# Nanobody variants against a Bacillaceae DUF3006 protein

The target was a DUF3006 domain-containing protein from Bacillaceae.

Target sequence: MNKYRLDRFEGTFAILVHEEAGGNELPVLKERLVASAKPGDILIIDFDSMGSLKHVEILPEVKKMENA

Starting nanobody, numbered sequentially along the chain: QVQLVESGGGSVQAGGSLRLSCAASGQTSSIIAYGWFRQAPGKEREGVAALMRVGGGTYYADSVKGRFTVSLDNAKNTVYLQMNSLKPEDTALYYCAAPKVFGGYLMPEEAYDYWGQGTQVTVSA

Predicted starting complex, target first:
């Protein structure tokens, strides 16, 4: 599962955090993300079989409400 | 600053196995991924396998799928390439590499900034 939280932007990079792997940061060129992504969003990132970024999707807000 | 040192190369007959190691040192907590590359005489350097440390994914060139396995020992900051069912076509100088940032791809050598000096693998018919 390639689930990341968008933590912040730094210049041309978006800083993603992989929360299941101890919070390690992954700086990605922000032009590779969907334009509507913003800090706090949970992203699903798919890679092809060669490790190229294939697909980026923002998780629906339903998951943010599961404890309410 | 990151330094990479490969080891484990050698000569083996076709059908044999070798395990390459790549020991990382320096600011290793900043390493987001590792790549294994190879260059045969007279050929361009090509990506063989990659491992995304952040997220844990592994990726392989079609020519090595099912035969090679990349893995990471985080405690030792060492990435491995287990090479099974070796063929003469696998003969090459093998390099370990790491990027500074993720540019959206892992197989092209342009994605990588830090490189080891290489370890030779020779596979006899």
């Amino acid at each position: 599962m390639n689930k990341y939280r968008l933590d912040r932007f730094e210049g041309t990079f978006a800083i993603l955090v992989h929360e299941e792997a101890g919070g390690n940061e992954l700086p990605v060129l922000k032009e590779r993300l969907v334009a509507s992504a913003k800090p706090g969003d949970i992203l699903i990132i798919d890679f092809d079989s060669m490790g190229s970024l294939k697909h980026v999707e923002i998780l629906p807000e339903v998951k943010k409400m599961e404890n309410a | 600053q990151v330094q990479l040192v490969e080891s484990g190369g050698g000569s083996v007959q076709a059908g044999g196995s070798l395990r390459l190691s790549c020991a990382a040192s320096g600011q290793t907590s900043s390493i987001i991924a590792y790549g294994w590359f190879r260059q045969a005489p007279g050929k361009e350097r090509e990506g063989v396998a990659a491992l995304m440390r952040v997220g844990g994914g592994t990726y392989y060139a079609d020519s090595v799928k099912g035969r090679f396995t990349v893995s990471l020992d985080n405690a030792k900051n060492t990435v491995y390439l287990q090479m099974n069912s070796l063929k003469p076509e696998d003969t090459a100088l093998y390099y370990c590499a790491a990027p500074k940032v993720f540019g959206g791809y892992l197989m092209p050598e342009e994605a990588y900034d830090y490189w080891g000096q290489g370890t030779q693998v020779t596979v006899s018919a």

All structures and binding outcomes here were predicted by computer, and none was measured.

## CDR2 and the CDR3 backbone

The first variant had lysine in place of the nanobody's Gly55, asparagine in place of Tyr59 and leucine in place of Phe102. Predicted affinity decreased sharply, and no reliable pose emerged. Phe102 had nestled among the target's Leu26, Val28, Phe47 and Leu53, while Tyr59 lay against target Phe47 and the Ser49 to Gly51 loop. Removing both rings probably cost considerable hydrophobic surface.

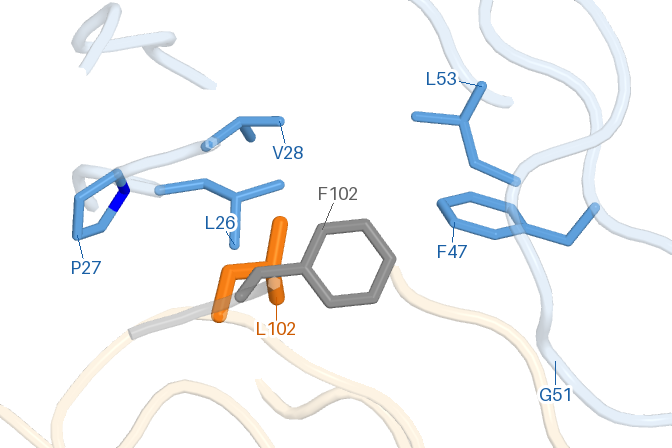
Leucine in place of Phe102, overlaid on the earlier pose near target Leu26, Val28, Phe47 and Leu53, with the old side chain gray, the new one orange and target residues blue. Throughout, dashed lines are the polar contacts of just the one model drawn; the text goes by what most predictions agree on, which may be fewer bonds.

Lysine in place of Gly55, threonine in place of Val101 and tyrosine in place of Gly104 were together predicted to destabilize the complex severely. The binding mode became uncertain. Val101 had rested on the target's Phe13 and Pro27, a greasy surface with little to offer a hydroxyl. Gly104 had hydrogen-bonded to the backbone of target Leu53, an approach that might leave no room for a ring.

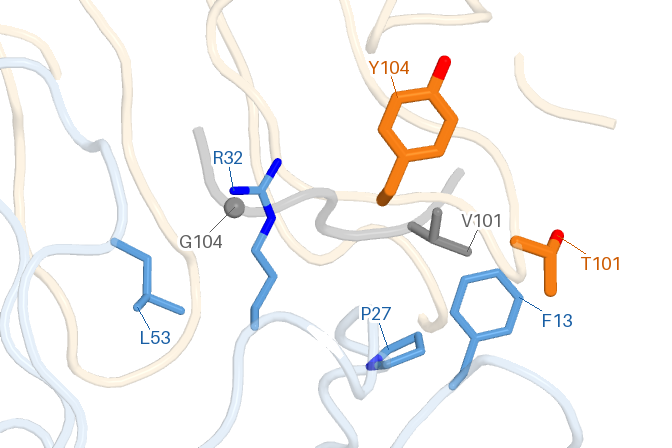
Tyrosine in place of Gly104 and threonine in place of Val101, overlaid on the earlier pose near target Phe13, Pro27, Arg32 and Leu53.

A variant with lysine in place of Arg53, valine in place of Gly104 and aspartate in place of Tyr105 was far inferior by the score. It could not be placed with confidence. Arg53 had only grazed the target's Asn24, so suspicion fell more on CDR3, where valine added bulk at a backbone contact and aspartate removed the ring lying on target Ser52.

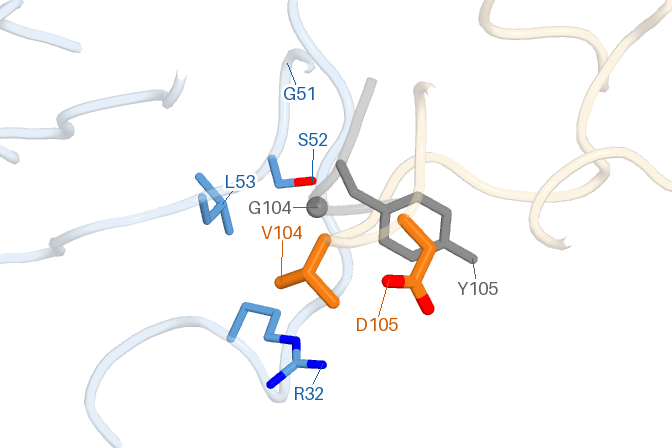
Valine in place of Gly104 and aspartate in place of Tyr105, near target Arg32, Gly51, Ser52 and Leu53.

With tyrosine in place of Arg53 and leucine in place of Gly103, predicted affinity increased. Tyr53 hydrogen-bonded to the target's Asn24, and the backbone of the nanobody's Gly55 picked up a bond to target Asn2. Gly103 had offered only a backbone bond to target Arg32, whereas leucine brought a hydrophobic side chain against target Leu29. Either replacement could have helped, and both were carried into the best design so far.

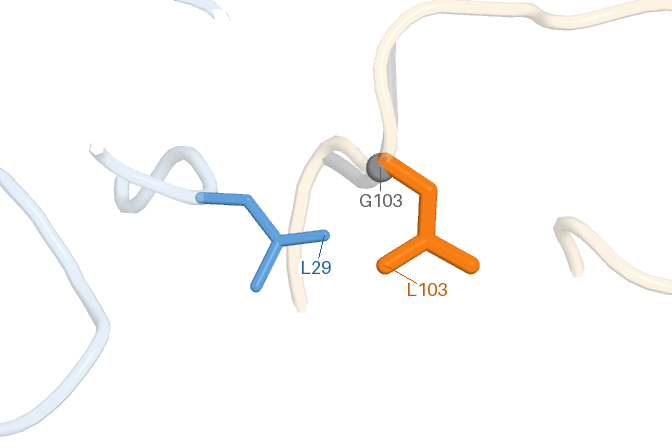
Leucine in place of Gly103, beside target Leu29.

## Around the target's Phe47

Isoleucine in place of Met52, together with threonine in place of Leu106, was predicted to be highly damaging. No dependable complex was modelled. Met52 had reached the target's Phe47, and Leu106 had leaned on target Gly51. Both new side chains branch next to the backbone, so they may have lacked the reach or shape for those contacts.

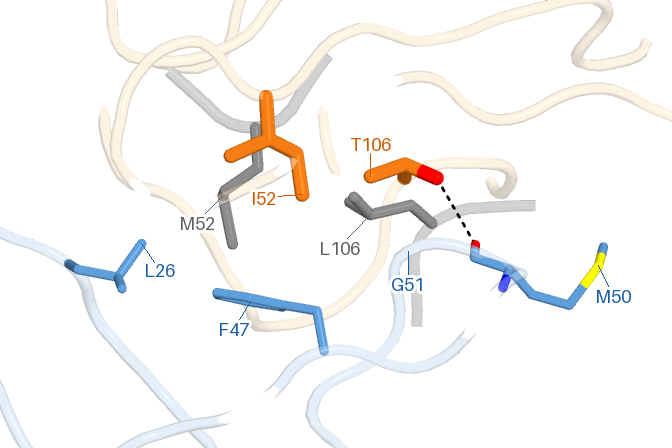
Isoleucine in place of Met52 and threonine in place of Leu106, near target Leu26, Phe47, Met50 and Gly51.

The next variant had leucine in place of Tyr53, tyrosine in place of Phe102 and arginine in place of Pro108. It was predicted to strengthen binding. Tyr102 no longer packed against the target's Leu26, but it stayed against Val28, Phe47 and Leu53 and hydrogen-bonded to the backbone of Gly51 and Leu53. Its own backbone now paired with target Leu29 as well as Pro27. A ring with a polar tip seemed well suited to a hydrophobic site bordered by available backbone groups.

Neither the nanobody's Leu53 nor its Arg108 made a lasting contact. The bond to target Asn24 and Gly55's bond to target Asn2 disappeared, while Val54 gained contact with target Glu25. Tyr102 was the likeliest contributor, though it was not tested alone. All three replacements passed into the best design so far.

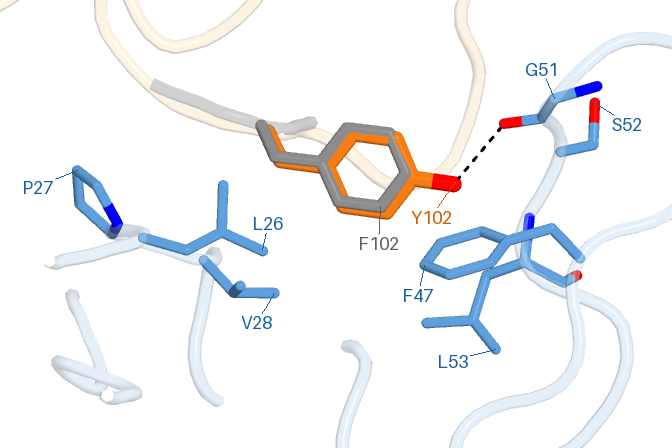
Tyrosine in place of Phe102, among target Pro27, Val28, Phe47, Gly51 and Leu53.

## The target's Asn24 to Leu29 stretch and its neighbours

Isoleucine in place of Val101 and glutamine in place of Tyr105 made a variant much inferior by the score to the best design so far. Ile101 kept the target's Phe13 and Pro27 and also reached Leu29, while Gln105 still lay on target Ser52. The contacts did not explain the decline, and touching more of the target was no guarantee of a better prediction.

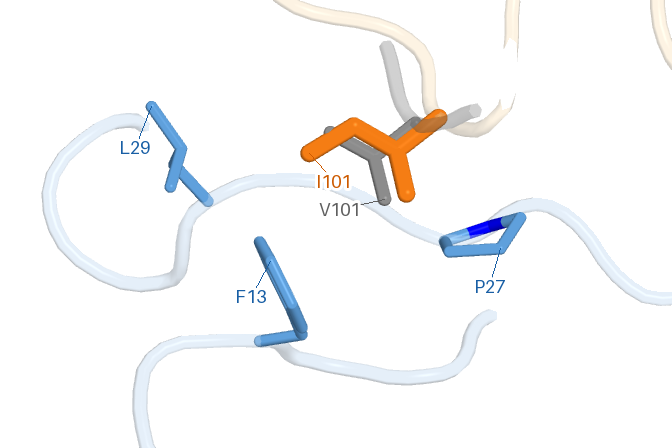
Isoleucine in place of Val101, against target Phe13, Pro27 and Leu29.

Leucine in place of Val54 and histidine in place of Tyr102 were predicted to weaken binding greatly. The pose was no longer trustworthy. Val54 had fitted along the target's Asn24, Glu25 and Leu26, with its backbone bonded to Tyr4, and a longer side chain may have disturbed that fit. Histidine, shorter and more polar than tyrosine, probably filled the neighbouring hydrophobic site less well.

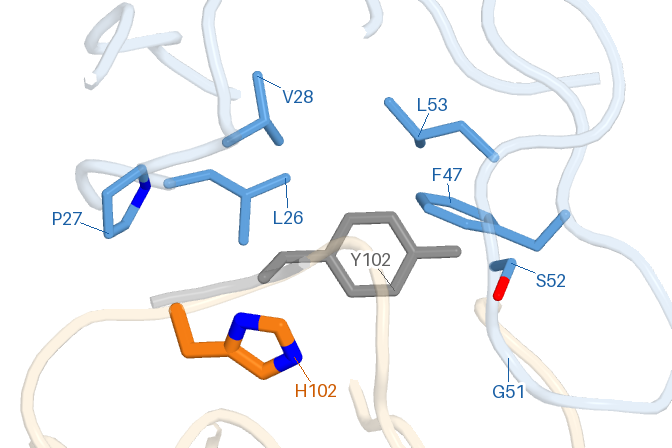
Histidine in place of Tyr102, near target Val28, Phe47, Gly51 and Leu53.

Predicted affinity decreased steeply with threonine in place of both Val101 and Tyr102. The model settled on no convincing arrangement. Small polar side chains now stood where valine had covered the target's Phe13 and Pro27 and tyrosine had met Val28, Phe47 and Leu53, presumably leaving those oily surfaces poorly covered.

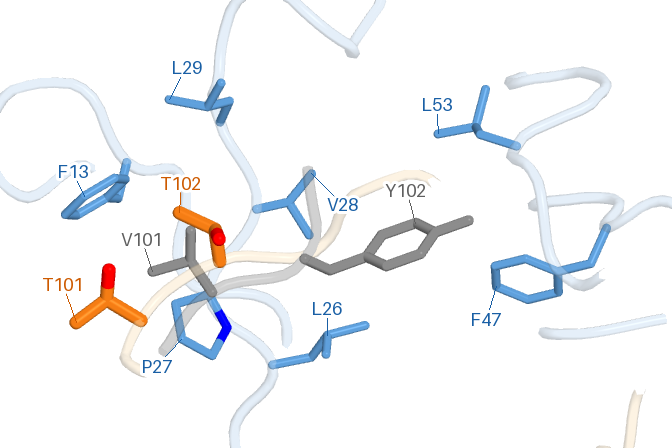
Threonine in place of Val101 and Tyr102, overlaid on the earlier pose near target Phe13, Pro27, Val28 and Phe47.

Another variant, with lysine in place of Ile32 and aspartate in place of Tyr105, was predicted to destabilize the complex strongly. Its docking was unresolved. Ile32 had been CDR1's contact with the target's Leu26, and Tyr105 had covered target Ser52. Charged groups are costly to strip of water, which may have made them poor substitutes at these packing positions.

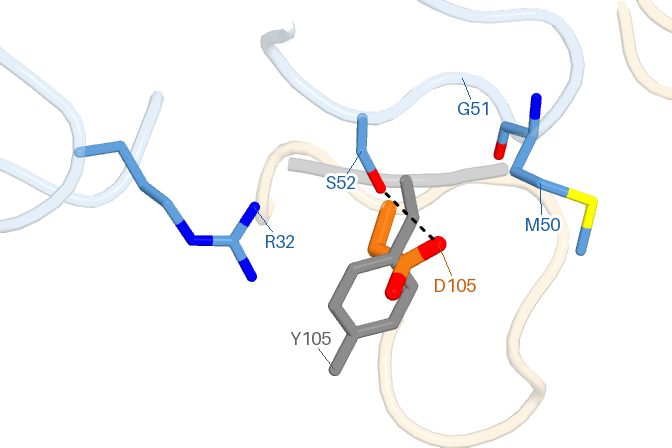
Aspartate in place of Tyr105, near target Arg32, Met50, Gly51 and Ser52.

The combination of glutamate in place of Tyr102, glutamine in place of Leu103 and phenylalanine in place of Tyr105 was predicted to be very damaging. It yielded no credible pose. Glutamate among the target's Val28, Phe47 and Leu53 was the obvious chemical mismatch, and glutamine put an amide where leucine had met target Leu29. Any effect of the milder change at 105 was hidden.

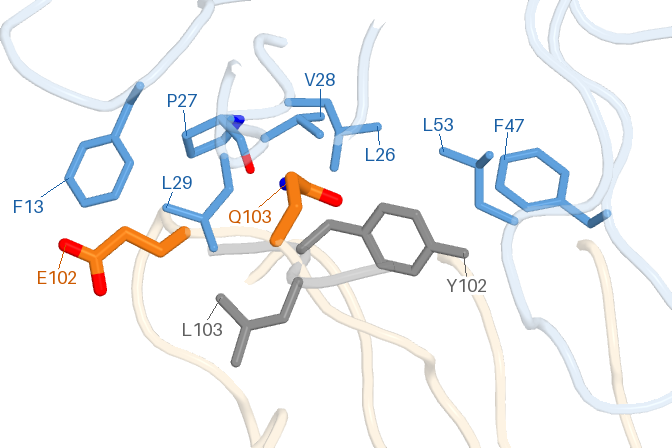
Glutamate in place of Tyr102 and glutamine in place of Leu103, overlaid on the earlier pose near target Val28, Leu29, Phe47 and Leu53.

## The CDR2 side of the interface

Phenylalanine in place of both Met52 and Gly55 was far inferior by the score. No secure placement was found. Flexible Met52 had touched the target's Phe47, while Gly55 had just skimmed target Asn2, Tyr4 and His18. Rigid rings may have crowded these spots, and a lightly contacting glycine can still matter for the shape of its loop.

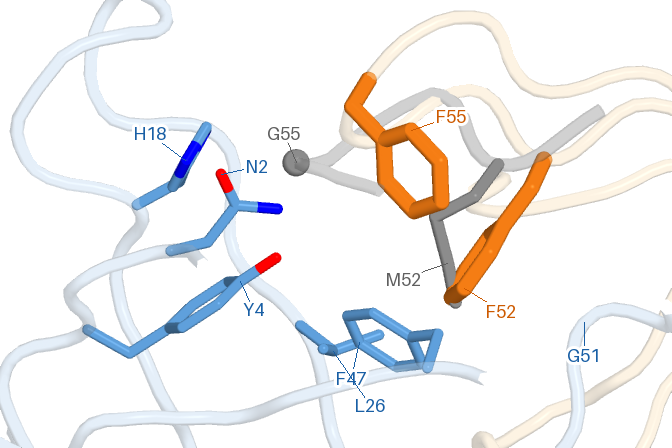
Phenylalanine in place of Met52 and Gly55, near target Asn2, Tyr4, His18 and Phe47.

Asparagine in place of Gly55, with glutamate in place of both Gly56 and Tyr59, was predicted to weaken binding drastically. The geometry of the complex was left in doubt. Gly56 had made a backbone hydrogen bond to the target's Asn2, which may have depended on a glycine-rich turn. Glutamate at 59 also removed the ring from target Phe47 and Met50 and could have put negative charge near target Asp48.

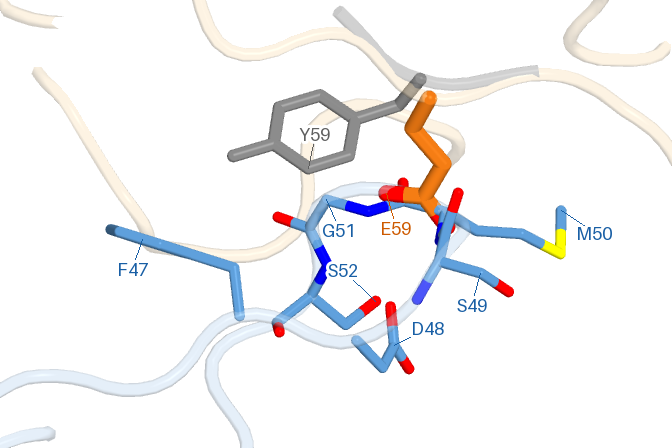
Glutamate in place of Tyr59, overlaid on the earlier pose near target Phe47, Asp48, Ser49 and Met50.

## The CDR3 tip and its flanking contacts

With glycine in place of Val101, isoleucine in place of Tyr102 and valine in place of Leu103, predicted affinity decreased by a wide margin. No firm pose resulted. None of the new residues was polar, but each was smaller than its predecessor. That suggested the surface formed by the target's Phe13, Pro27, Val28 and Leu29 needed enough volume as well as hydrophobicity.

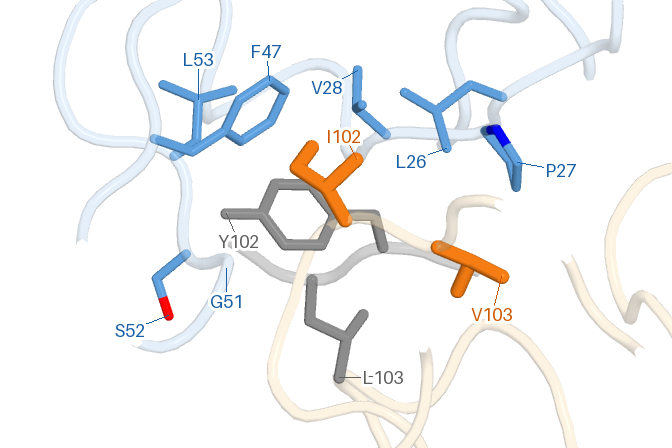
Isoleucine in place of Tyr102 and valine in place of Leu103, near target Pro27, Val28, Phe47 and Leu53.

Valine in place of Ile32, phenylalanine in place of Tyr102 and alanine in place of Leu103 were predicted to destabilize the complex markedly. Val32 still touched the target's Leu26, and the nanobody's Val54 traded target Glu25 for His18. Phe102 kept the backbone pairing and regained target Leu26, but had no hydroxyl for target Gly51 and Leu53. Ala103 held the backbone bond to target Arg32, which leucine had also made in the best design so far, yet lost target Leu29. The missing hydroxyl and shorter side chain plausibly undid earlier gains, though their shares could not be separated.

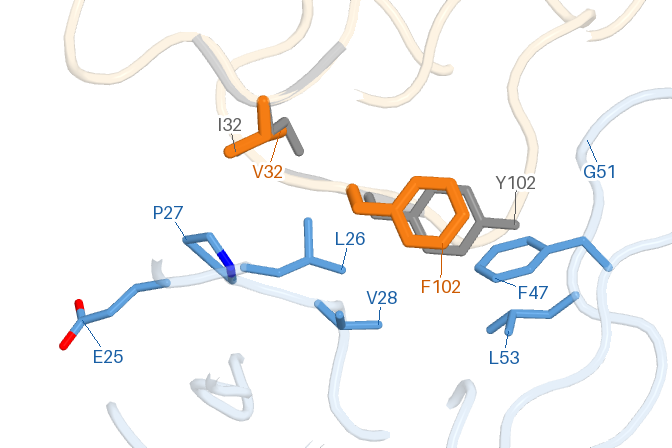
Phenylalanine in place of Tyr102 and valine in place of Ile32, near target Leu26, Pro27, Val28, Phe47 and Leu53.

A variant carrying glutamate in place of Gly55, serine in place of Gly104 and valine in place of Tyr105 was predicted to be severely damaging. Its position on the target was uncertain. Glycine can adopt backbone angles that other residues resist, so even serine might have upset the bond from position 104 to the target's Leu53. The other replacements were equally possible causes.

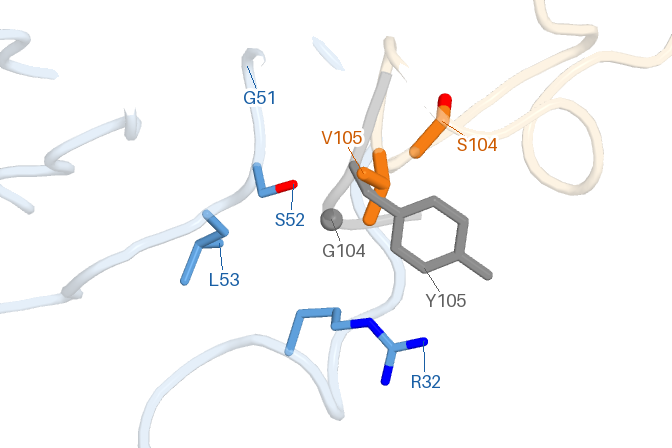
Serine in place of Gly104 and valine in place of Tyr105, overlaid on the earlier pose near target Arg32, Gly51, Ser52 and Leu53.

Isoleucine in place of Val54 and alanine in place of Gly104 were predicted to weaken binding substantially. Each added only one carbon, yet no reliable complex remained. This hinted at a tight fit for position 54 along the target's Asn24 to Leu26, for position 104 beside target Leu53, or for both.

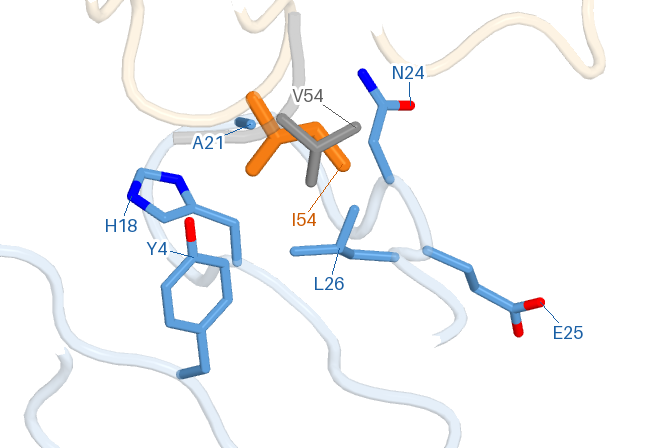
Isoleucine in place of Val54, overlaid on the earlier pose near target Tyr4, His18, Asn24, Glu25 and Leu26.

Alanine in place of Pro99, arginine in place of Lys100 and methionine in place of Leu103 were together predicted to be advantageous. Position 99 still had no persistent contact, and Arg100 only brushed the target's Pro27, as lysine had. Met103 preserved the packing on target Leu29 and the backbone bond to Arg32. These unchanged contacts did not account for the gain, though removing proline or adding methionine's flexibility might have let the loop settle better. This variant became the best design so far.

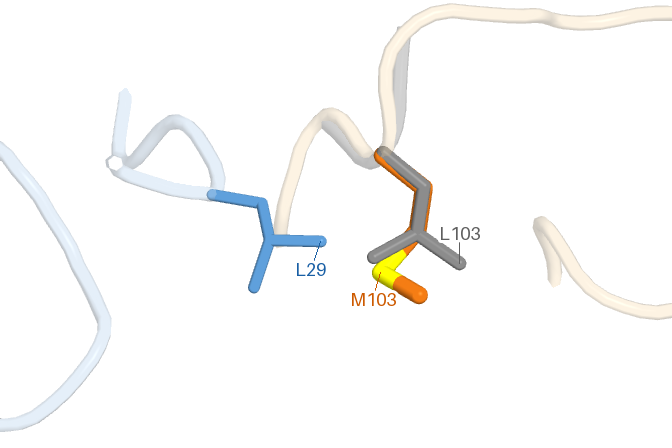
Methionine in place of Leu103, beside target Leu29.

Serine in place of Val54, threonine in place of Val101 and methionine in place of Tyr102 gave a variant far inferior by the score. Ser54 kept its backbone bond to the target's Tyr4 but lost the packing along Asn24 to Leu26, while Thr101 still touched target Phe13 and Pro27. Met102 occupied the hydrophobic site and reached target Ser52, but lacked tyrosine's bonds to target Leu29, Gly51 and Leu53.

The surrounding contacts shifted too. The nanobody's Gly104 lost its bond to target Leu53, and Tyr59 slipped off target Phe47 and Met50. New contacts from Met103 to target Phe13, and from Tyr105 and Leu106 to target Met50, apparently did not compensate.

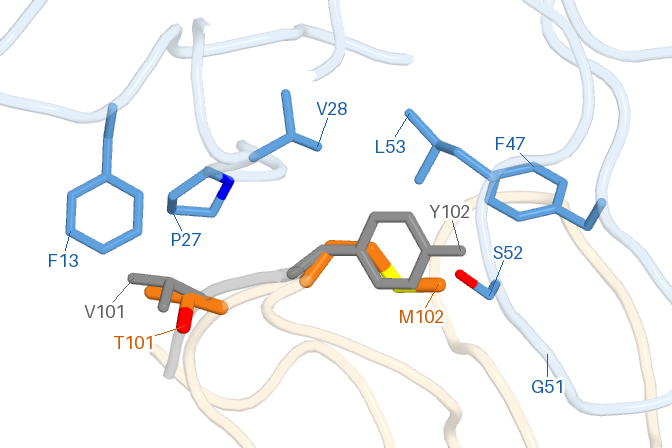
Methionine in place of Tyr102 and threonine in place of Val101, near target Phe13, Pro27, Val28, Phe47 and Leu53.

## What the predictions favored against this target

The best design overall differed from the start by Leu53, Ala99, Arg100, Tyr102, Met103 and Arg108. It was far superior by the score, and its interface was modelled with confidence.

Final sequence: QVQLVESGGGSVQAGGSLRLSCAASGQTSSIIAYGWFRQAPGKEREGVAALMLVGGGTYYADSVKGRFTVSLDNAKNTVYLQMNSLKPEDTALYYCAAARVYMGYLMREEAYDYWGQGTQVTVSA

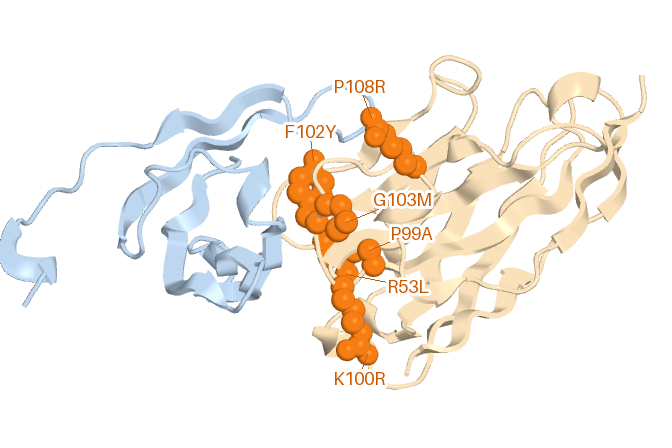
The whole final complex, with the target pale blue, the nanobody pale orange and the side chains that differ from the start as orange spheres.

The predictions favored a CDR3 that combined backbone pairing with fitted hydrophobic side chains. Tyrosine was preferred at 102, with its ring against the target's Val28, Phe47 and Leu53 and hydrogen bonds to the backbone of target Gly51 and Leu53. Beside it, they favored valine at 101 for target Phe13 and Pro27, methionine or leucine at 103 for target Leu29, and glycine at 104. The nanobody's Tyr105, Leu106 and Met107 covered the target's Met50 to Ser52 loop.

Outside CDR3, the favored design kept nonpolar Ile32, Met52 and Val54 around target Leu26, Tyr59 over target Phe47 to Gly51, and glycines at 55 and 56. Its framework Lys65 hydrogen-bonded to target Ser49. Nanobody positions 53, 99, 100 and 108 accepted replacements and ended with little direct contact.

The predictions argued against adding side chains at 55 or 104, giving up the rings at 59, 102 or 105, resizing Val54 or Val101, and putting charged or small polar groups on the hydrophobic patches. Every variant changed several positions at once, so these preferences were inferred from combinations.